Student: The target is YcgR from Caldanaerobius, a flagellar brake protein that binds c-di-GMP. Its site consists mostly of strands and loops, and the binder is an antibody Fv.

Target: MDLTVGERLEISFEGNTYISQVQDVYDDGRYIISVPISRGYTVFIPLGERLKVRFFRPNGIYEFEAVLDSREKKENVEGLAIRKSGSIIRIQRRAYYRFQTVMDIKYKKNDDEDYRYGIIKDISGGGMRVVVDTALEPDDIIDILLPLGKDELNLKGKVIRSNKLDNGIELGICFINIDKWDREKIIKFIFENQRKRITKG

Starting design: VH: EVKLLESGPGLVQPSQTLSLTCTVSGFSLSIYRASWVRQPPGKGLEWIAAILASGNKIYNSALKSRLSINRDTSKSQVFLKMNSLQTEDTAIYFCTRSPTGRFLEYWGPGTMVTVSS VL: DIQMTQSPPSLSASLGDKVTITCQASQDIYELVAWYQQKPGKAPRQLIRYASKLELGTPSRFSGSGSGRDFSFSISNVASEDIASYYCLQSNGKATFGAGTKLEIK

Co-folded model of the target and the binder:
């Protein structure tokens, strides 16, 4: 199971967790990862420091231990060379990474003519959390128009929870009967947009 | 084309009730929420009330005891009532449109309300 | 209700300057911030939604950033048509405006 360039990572050391990304994969098995940023500043990790690295797959969250070998600079981009020092383990079986984002969504019940609007608060390969004006009940089935950059996906969702807020209603939605291509587009969108968030700070 | 147009009494006396109407076109009040925002002369913007696409109503907490927002979707109208007017209620009152829980995308030109003896 | 603390209350700038206006929310509001421009005698115009996304027709010299509680709005290369008051708005809860920033050209 290999990491690929652009994958989002969670790096943990000394009780803190940071976001990073795979920049390169060396032939000797080392990974070059982006220097983590916390509160607007780069995070210093001593050479030889042991790290826990988490990465995300459609079927779970995976973790391995690594050691920081060296600091690298390639084309004016700083990176950390890490070497895996332990076995990869699966720490969560059915986890799609939930990407926190705010974006528009359109939805309707099956027999409605008009789409209504809502706000996504987070999204994953398996579902989303949204805020809407009109209550839906758990087990309601909805049609969803999900904007993914230049594309728009037509999905079906099932309401799994519904909670009243001061300014609307929060819904937990799971996707139903989603095909592999649509799910992969969602996961790719999440991955691309977490990269943009990391570079913006 | 989305349009919003406020109408109101212009001049009212203290302690009276303000009644404002916003007439909308180009969209449905059953799909979009409508809000009222006011601006005292020379001062900033103050959101005061909204009626959600569901018909649920939300109010600025400081003004809630004096406010009532209503709508007639068949006439494409939104109404605002404010009781117990004071001179501090002198402002331009704007009607606005937004999708669910979102930003105030379209604004009417506003209607001036002066509260004076 | 969620409070939006906007600063500064006024700015005086020369043509071509970069100016920055900030808003701080009293609680986490994600990216649910919009920025408005209001010219004298006119209704406000929405320039930016979701903290950083320019509305169609907003000049690229306008920008926004921020997430959580801290938000910034900037005008690069200030022009005479930018004389206006600027407001942030949060929409995570009941809508709340910042107090506004009046921009003048010296």
């Amino acid at each position: 199971m290999d990491l690929t360039v652009g994958e989002r990572l969670e790096i943990s050391f000394e009780g803190n967790t940071y976001i990073s990304q795979v920049q390169d994969v060396y032939d000797d098995g080392r990974y070059i990862i982006s220097v983590p940023i916390s509160r607007g500043y780069t995070v210093f990790i001593p050479l030889g420091e042991r790290l826990k690295v988490r990465f995300f797959r459609p079927n779970g969250i995976y973790e391995f231990e690594a050691v920081l070998d060296s600091r690298e600079k390639k084309e004016n981009v700083e990176g950390l060379a890490i070497r895996k020092s332990g076995s990869i383990i699966r720490i969560q079986r059915r986890a799609y990474y939930r990407f926190q984002t705010v974006m528009d969504i359109k939805y309707k019940k099956n027999d409605d003519e008009d789409y209504r609007y809502g706000i996504i608060k987070d999204i994953s390969g398996g579902g989303m959390r949204v805020v809407v004006d009109t209550a839906l009940e758990p087990d309601d089935i909805i049609d969803i128009l999900l904007p993914l950059g230049k594309d728009e996906l037509n999905l079906k969702g099932k309401v799994i929870r519904s909670n009243k807020l001061d300014n609307g209603i929060e819904l937990g939605i799971c996707f139903i009967n989603i095909d592999k291509w649509d799910r992969e587009k969602i996961i790719k969108f999440i991955f691309e947009n977490q990269r943009k968030r990391i570079t913006k700070g | 084309e989305v349009k919003l147009l406020e109408s109101g009494p212009g001049l009212v006396q203290p302690s009276q009730t303000l009644s404002l109407t916003c007439t909308v076109s180009g969209f449905s009040l059953s799909i979009y929420r409508a809000s009222w925002v006011r601006q005292p002369p020379g001062k900033g913007l103050e959101w005061i009330a909204a009626i959600l696409a569901s018909g649920n109503k939300i109010y600025n907490s400081a003004l809630k005891s004096r406010l009532s927002i209503n709508r007639d979707t068949s006439k494409s109208q939104v109404f605002l009532k404010m009781n117990s007017l004071q001179t501090e209620d002198t402002a331009i009152y704007f009607c606005t449109r937004s999708p669910t829980g979102r930003f105030l995308e379209y604004w009417g030109p506003g209607t001036m309300v002066t509260v004076s003896s | 209700d969620i409070q939006m603390t906007q600063s500064p209350p006024s700015l005086s700038a020369s043509l071509g300057d970069k100016v920055t206006i900030t808003c701080q929310a009293s609680q986490d509001i994600y990216e649910l911030v919009a920025w408005y421009q209001q010219k004298p005698g006119k209704a406000p115009r929405q320039l930016i939604r979701y903290a950083s996304k320019l509305e169609l027709g907003t000049p690229s010299r306008f920008s926004g950033s921020g997430s959580g509680r801290d938000f910034s709005f900037s005008i690069s290369n200030v022009a005479s048509e930018d004389i206006a008051s600027y407001y942030c708005l949060q929409s995570n809860g009941k809508a709340t405006f910042g107090a506004g920033t009046k921009l003048e050209i010296k």

How should I read the steps?

Tutor: The structures are computed, so every effect on binding is a prediction rather than a measurement. Each step is compared with the current lead, the best design so far. Binder residues are marked VH or VL, unmarked residues are the target's, and numbering is sequential along each chain.

Student: What does VL Y30L do?

Tutor: It gives a better predicted binder and becomes the current lead. In CDR-L1, tyrosine only grazes Val102 and Lys121, whereas leucine rests against both. The smaller aliphatic group probably fits better beside the valine and the lysine's hydrocarbon stem.

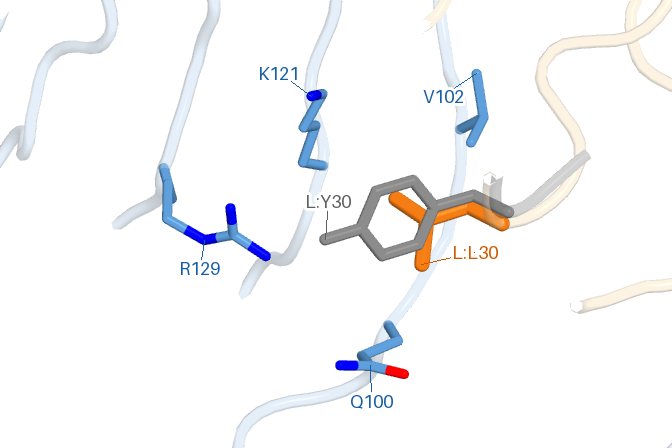
VL Y30L, with the old side chain gray, the new one orange, and target residues including Val102 and Lys121 blue. Throughout, dashed lines are the polar contacts of just the one model drawn; some don't hold up in repeat predictions, and the text doesn't count them.

Student: And VH S30T/T100P?

Tutor: The predicted effect is positive, and both swaps are kept. VH position 30 retains its backbone hydrogen bond to Arg116. In CDR-H3, threonine lies against Tyr117, while proline meets Asp133 too. VH Arg102 leaves Ile119 and Asn167 for a salt bridge with Asp104. Proline may shape the loop favorably, though the swaps are not separated here.

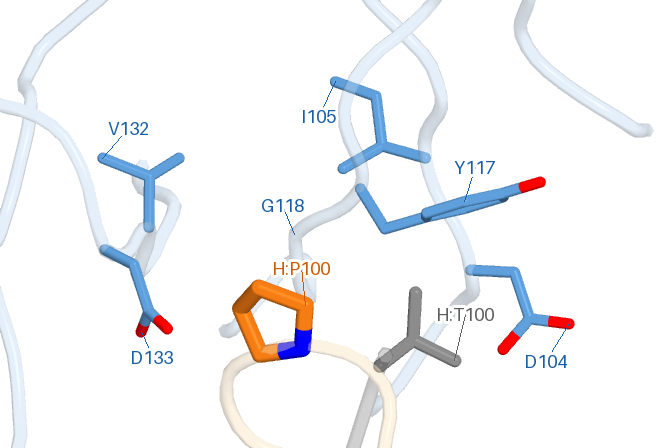
VH T100P with Asp104, Tyr117 and Asp133.

Student: What about VH A34V/N56R/G101F?

Tutor: This design is predicted to bind more tightly, and all three swaps carry forward. VH position 34 has no lasting target contact either way. In CDR-H2, VH Arg56 replaces an unengaged asparagine, leaning on Lys164 and hydrogen bonding to the backbone of Leu165, Asp166 and Gly168. Where glycine brushes Ile119, VH Phe101 nestles among Ile119, Val131, Val132, Asn167 and Gly168. Both the backbone bonds and the nonpolar burial plausibly help.

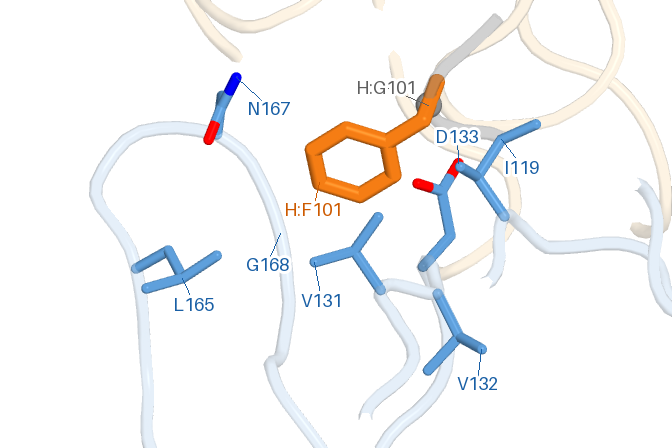
VH G101F with Ile119, Val131, Val132, Asn167 and Gly168.

Student: How does VH R33K fare?

Tutor: It is predicted to bind far more weakly, so the current lead stands. The CDR-H1 arginine forms a salt bridge with Asp133 and a hydrogen bond to the Asn167 backbone, while lysine holds no stable contact. Charge alone seems insufficient without arginine's reach and branched hydrogen-bonding group.

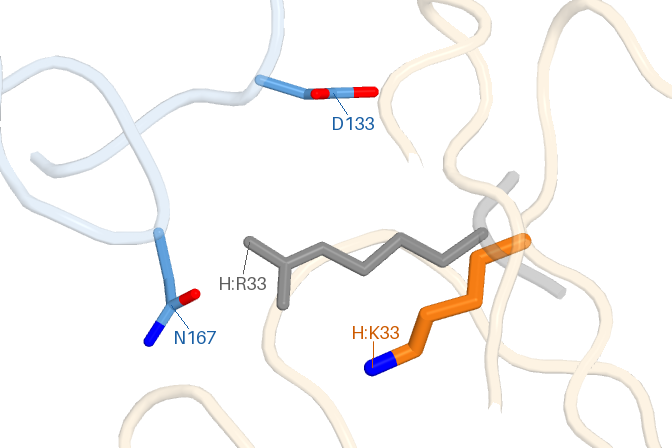
VH R33K with Asp133 and Asn167.

Student: What comes of VH I31V/S54E/I58L?

Tutor: A much poorer predicted binder, which is set aside. VH Val31 keeps Tyr117 but loses Asp114, and VH Leu58 still meets Asn167. VH Glu54 touches Asp133 without serine's hydrogen bond to its backbone. Placing two acids together may contribute to the loss.

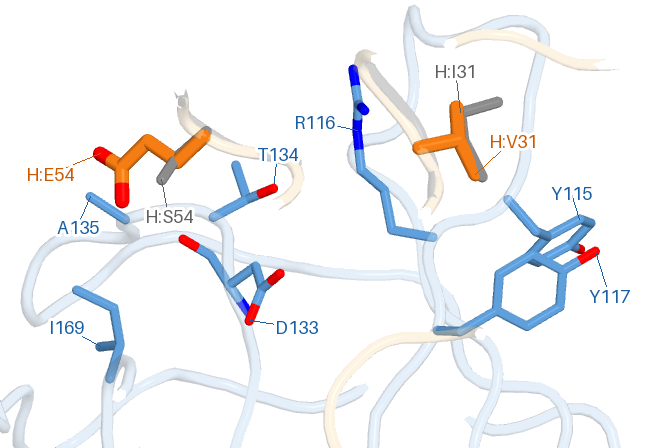
VH I31V/S54E with Tyr117, Asp133 and Thr134.

Student: And VH R33I/P100S/F101I?

Tutor: The predicted effect is strongly negative, and none is kept. VH Ile33 touches Asp133 but cannot make arginine's polar bonds. VH Ser100 gives up proline's contacts with Tyr117 and Asp133, and VH Ile101 merely skims Val131 and Asn167 in the ring's former niche. The salt bridge from VH Arg102 to Asp104 also disappears, so the damage may be shared.

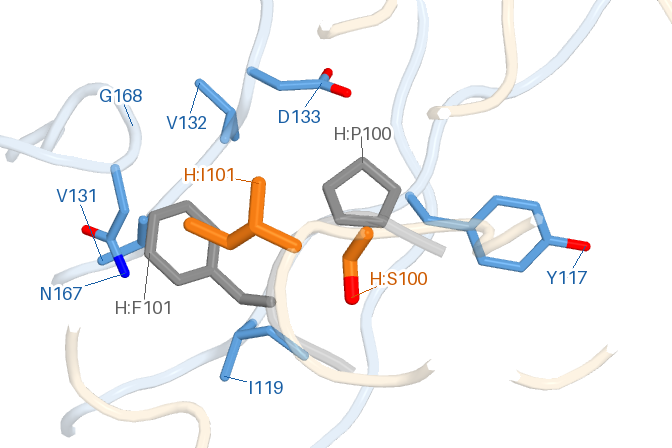
VH P100S/F101I with Tyr117, Ile119, Val131 and Asp133.

Student: What does VH S54W do?

Tutor: It is predicted to be highly deleterious and is dropped. Tryptophan lies against Thr134, but serine's hydrogen bond to the Asp133 backbone is gone. As with glutamate, a larger group forfeits that bond, suggesting that this spot suits a small hydroxyl.

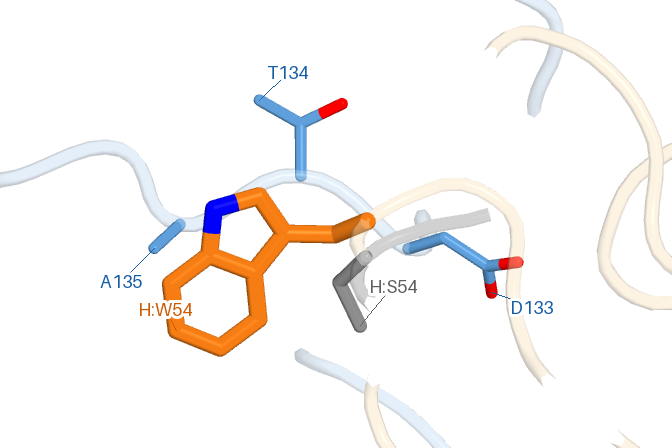
VH S54W with Asp133, Thr134 and Ala135.

Student: How about VH P100I/F101L with VL Y50E?

Tutor: That is predicted to bind much more weakly, leaving the current lead in place. VH Ile100 touches more of the target than proline, but VH Leu101 retains only Val131. In CDR-L2, VL Tyr50 contacts Val102 and Ile119 and hydrogen bonds to Asp104. Glutamate keeps Val102 but brings a negative charge near Asp104. Repulsion and lost aromatic packing probably outweigh the added contacts.

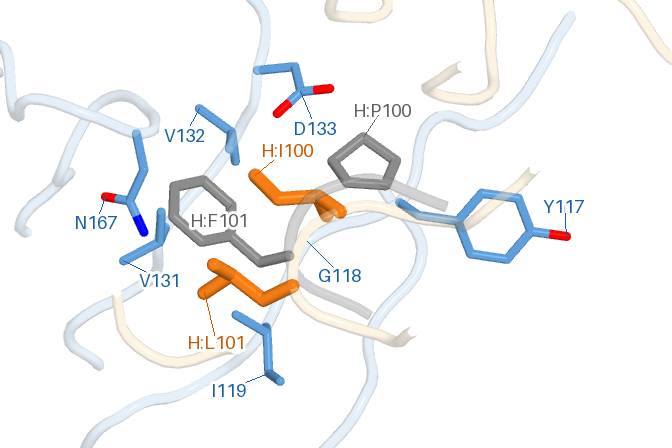
VH P100I/F101L with Tyr117, Val131, Val132 and Asp133.

Student: And VH I58W/P100T with VL Y50H?

Tutor: It is a far poorer predicted binder and is not adopted. VH Trp58 still meets Asn167, VH Thr100 loses Tyr117, and VL His50 preserves the Asp104 hydrogen bond but loses Ile119. Elsewhere, VL Arg49 gains a salt bridge to Asp104, while hydrogen bonds from VH Arg33 to Asn167 and VH Ala53 to Asp133 vanish. No single swap can be blamed.

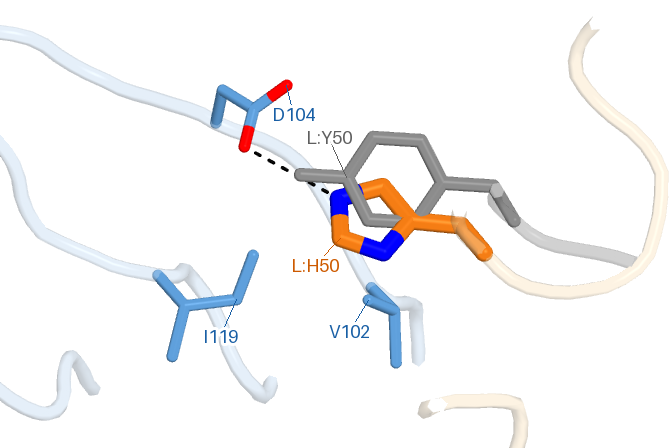
VL Y50H with Val102, Asp104 and Ile119.

Student: What happens with VH R56Y and VL L32V?

Tutor: The pair is predicted to be deleterious and is discarded. VL Val32 touches Val102 as leucine does. VH Tyr56 only brushes Asp166, giving up arginine's Lys164 contact and backbone hydrogen bonds. That seems the likelier cause, although VL Asn92 and VL Gly93 in CDR-L3 also lose their bonds to Asn167.

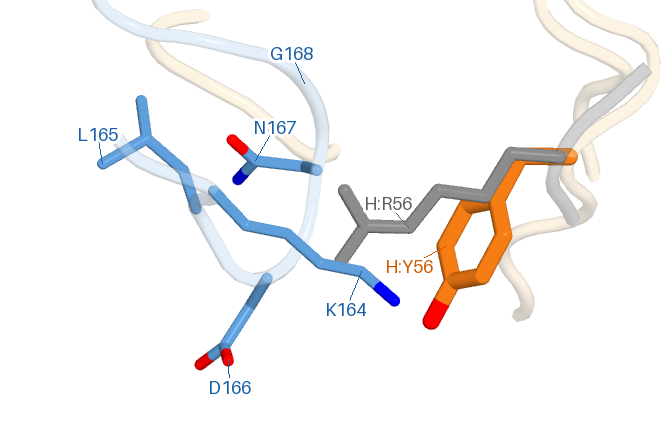
VH R56Y with Lys164, Leu165, Asp166 and Gly168.

Student: What about VH P100G?

Tutor: It is predicted to bind more weakly, so proline stays. Glycine loses Tyr117 and Asp133 and scarcely reaches Ile119, while neighboring VH Phe101 loses Val132 and Gly168. This lone swap suggests that proline both supplies contact and helps position the ring next door.

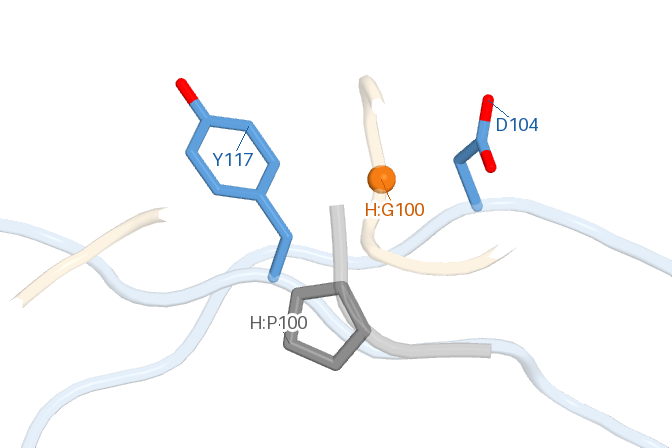
VH P100G, with the old binder laid onto the new pose, near Asp104 and Tyr117.

Student: And VH R33K with VL L30A/E31L?

Tutor: The predicted effect is strongly negative, so the current lead holds. VH Lys33 again makes none of arginine's contacts. VL Ala30 just grazes Val102, where leucine covers Gln100, Val102 and Lys121. VL Leu31 trades glutamate's salt bridge with Arg197 for contact with Val102. Since VH R33K is very costly alone, the cost of the VL swaps is unclear.

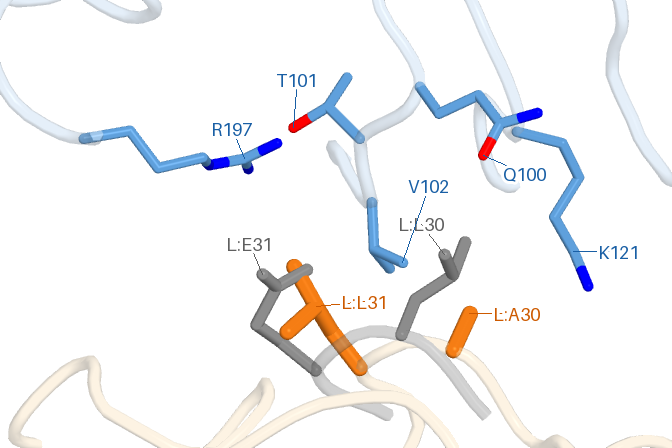
VL L30A/E31L with Gln100, Val102, Lys121 and Arg197.

Student: How does VH Y32V turn out?

Tutor: It is a much poorer predicted binder, and tyrosine is retained. Valine still touches Tyr117 but cannot hydrogen bond to it. VH Phe101 also loses Gly168, and VH Arg102 loses Ile105 and Tyr117, so the tyrosine may help brace CDR-H3.

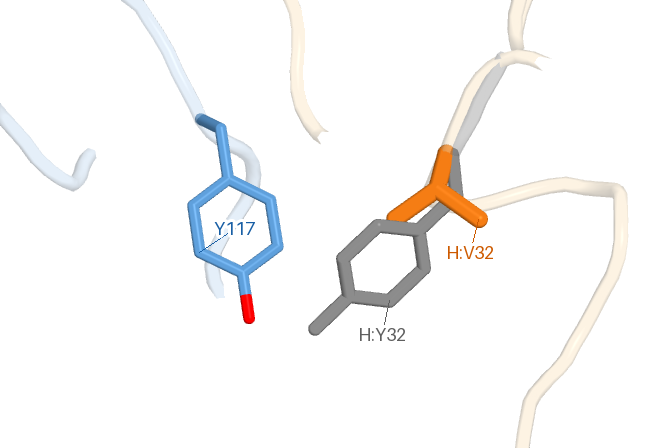
VH Y32V with Tyr117.

Student: What of VH I31L/R33P?

Tutor: It is predicted to bind far more weakly, and neither swap stays. VH Leu31 loses isoleucine's hold on Asp114 and Tyr117. VH Pro33 hardly reaches Asp133 and lacks arginine's salt bridge and hydrogen bond. VH Tyr32 loses its bond to Tyr117 too, suggesting a wider disturbance of CDR-H1.

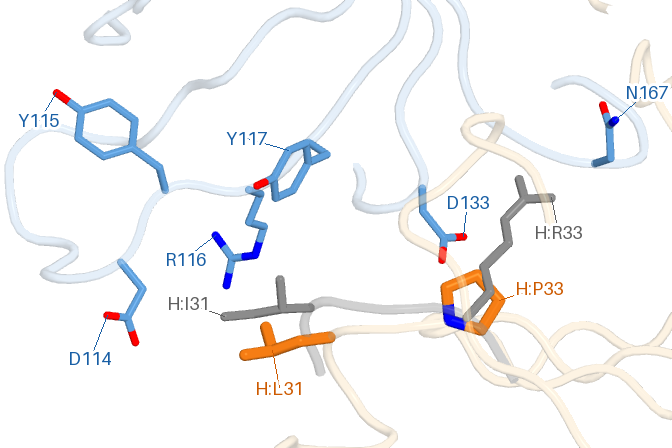
VH I31L/R33P with Asp114, Tyr117, Asp133 and Asn167.

Student: And VH T30D?

Tutor: It is predicted to be about neutral, and the current lead keeps threonine. Both residues hydrogen bond to Arg116 through their own backbone, as serine does, which may explain the tolerance.

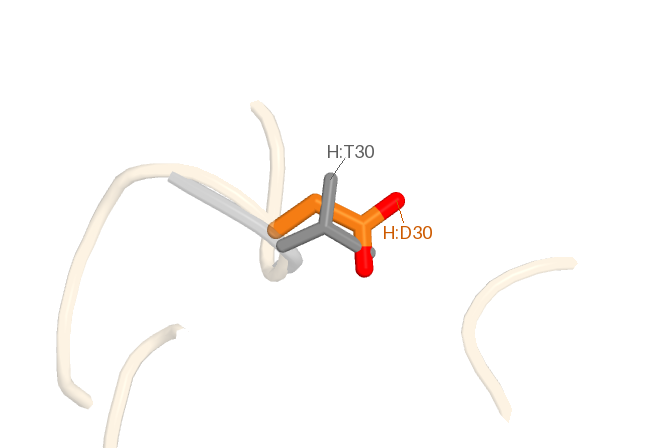
VH T30D, with no target residue close enough to be drawn.

Student: What about VH R56S with VL L30Y/N92G?

Tutor: The predicted effect is negative, and the swaps are dropped. VH Ser56 loses arginine's grip around Lys164. VL Tyr30 keeps Val102 but not Gln100 or Lys121, and VL Gly92 loses asparagine's hydrogen bonds to Lys121 and Asn167. Any of these could contribute.

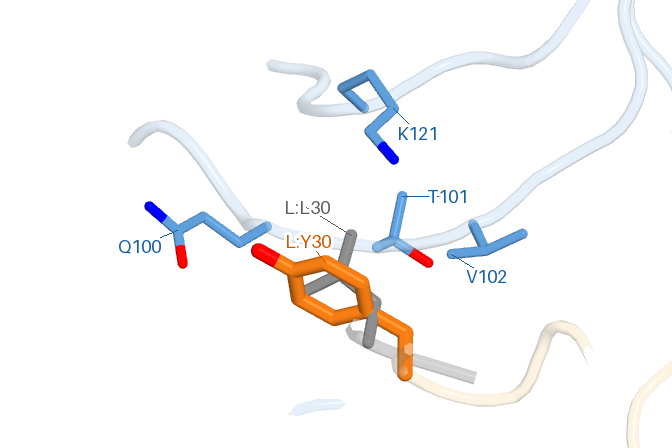
VL L30Y with Gln100, Val102 and Lys121.

Student: Which design is best overall?

Tutor: The one from step three, carrying VH S30T/A34V/N56R/T100P/G101F and VL Y30L. It is a far better predicted binder than the start, and its interface is modeled with confidence.

Final design: VH: EVKLLESGPGLVQPSQTLSLTCTVSGFSLTIYRVSWVRQPPGKGLEWIAAILASGRKIYNSALKSRLSINRDTSKSQVFLKMNSLQTEDTAIYFCTRSPPFRFLEYWGPGTMVTVSS VL: DIQMTQSPPSLSASLGDKVTITCQASQDILELVAWYQQKPGKAPRQLIRYASKLELGTPSRFSGSGSGRDFSFSISNVASEDIASYYCLQSNGKATFGAGTKLEIK

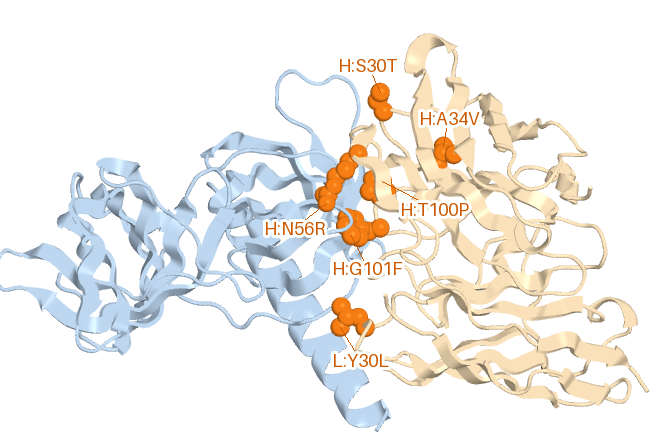
The whole final complex, with the target pale blue, the binder pale orange, and side chains that differ from the start as orange spheres.

Student: So what does this target want from a binder?

Tutor: The predictions favor arginine at VH 33 for Asp133, tyrosine at VH 32 for Tyr117, a small hydroxyl at VH 54 for the Asp133 backbone, proline at VH 100, and leucine at VL 30 beside Val102 and Lys121. Single swaps support each of these.

Less certainly, because the swaps come in groups, they favor phenylalanine at VH 101 against Ile119, Val131 and Val132, arginine at VH 56 for the backbone around Asp166, and tyrosine at VL 50. Salt bridges from VH Arg102 to Asp104 and VL Glu31 to Arg197 add to the modeled interface, while VH 30 tolerates some change.

They argue against substituting lysine for VH Arg33, adding bulk at VH 54, shrinking the interface aromatics, putting glycine at VH 100, and probably placing acids beside Asp104 or Asp133.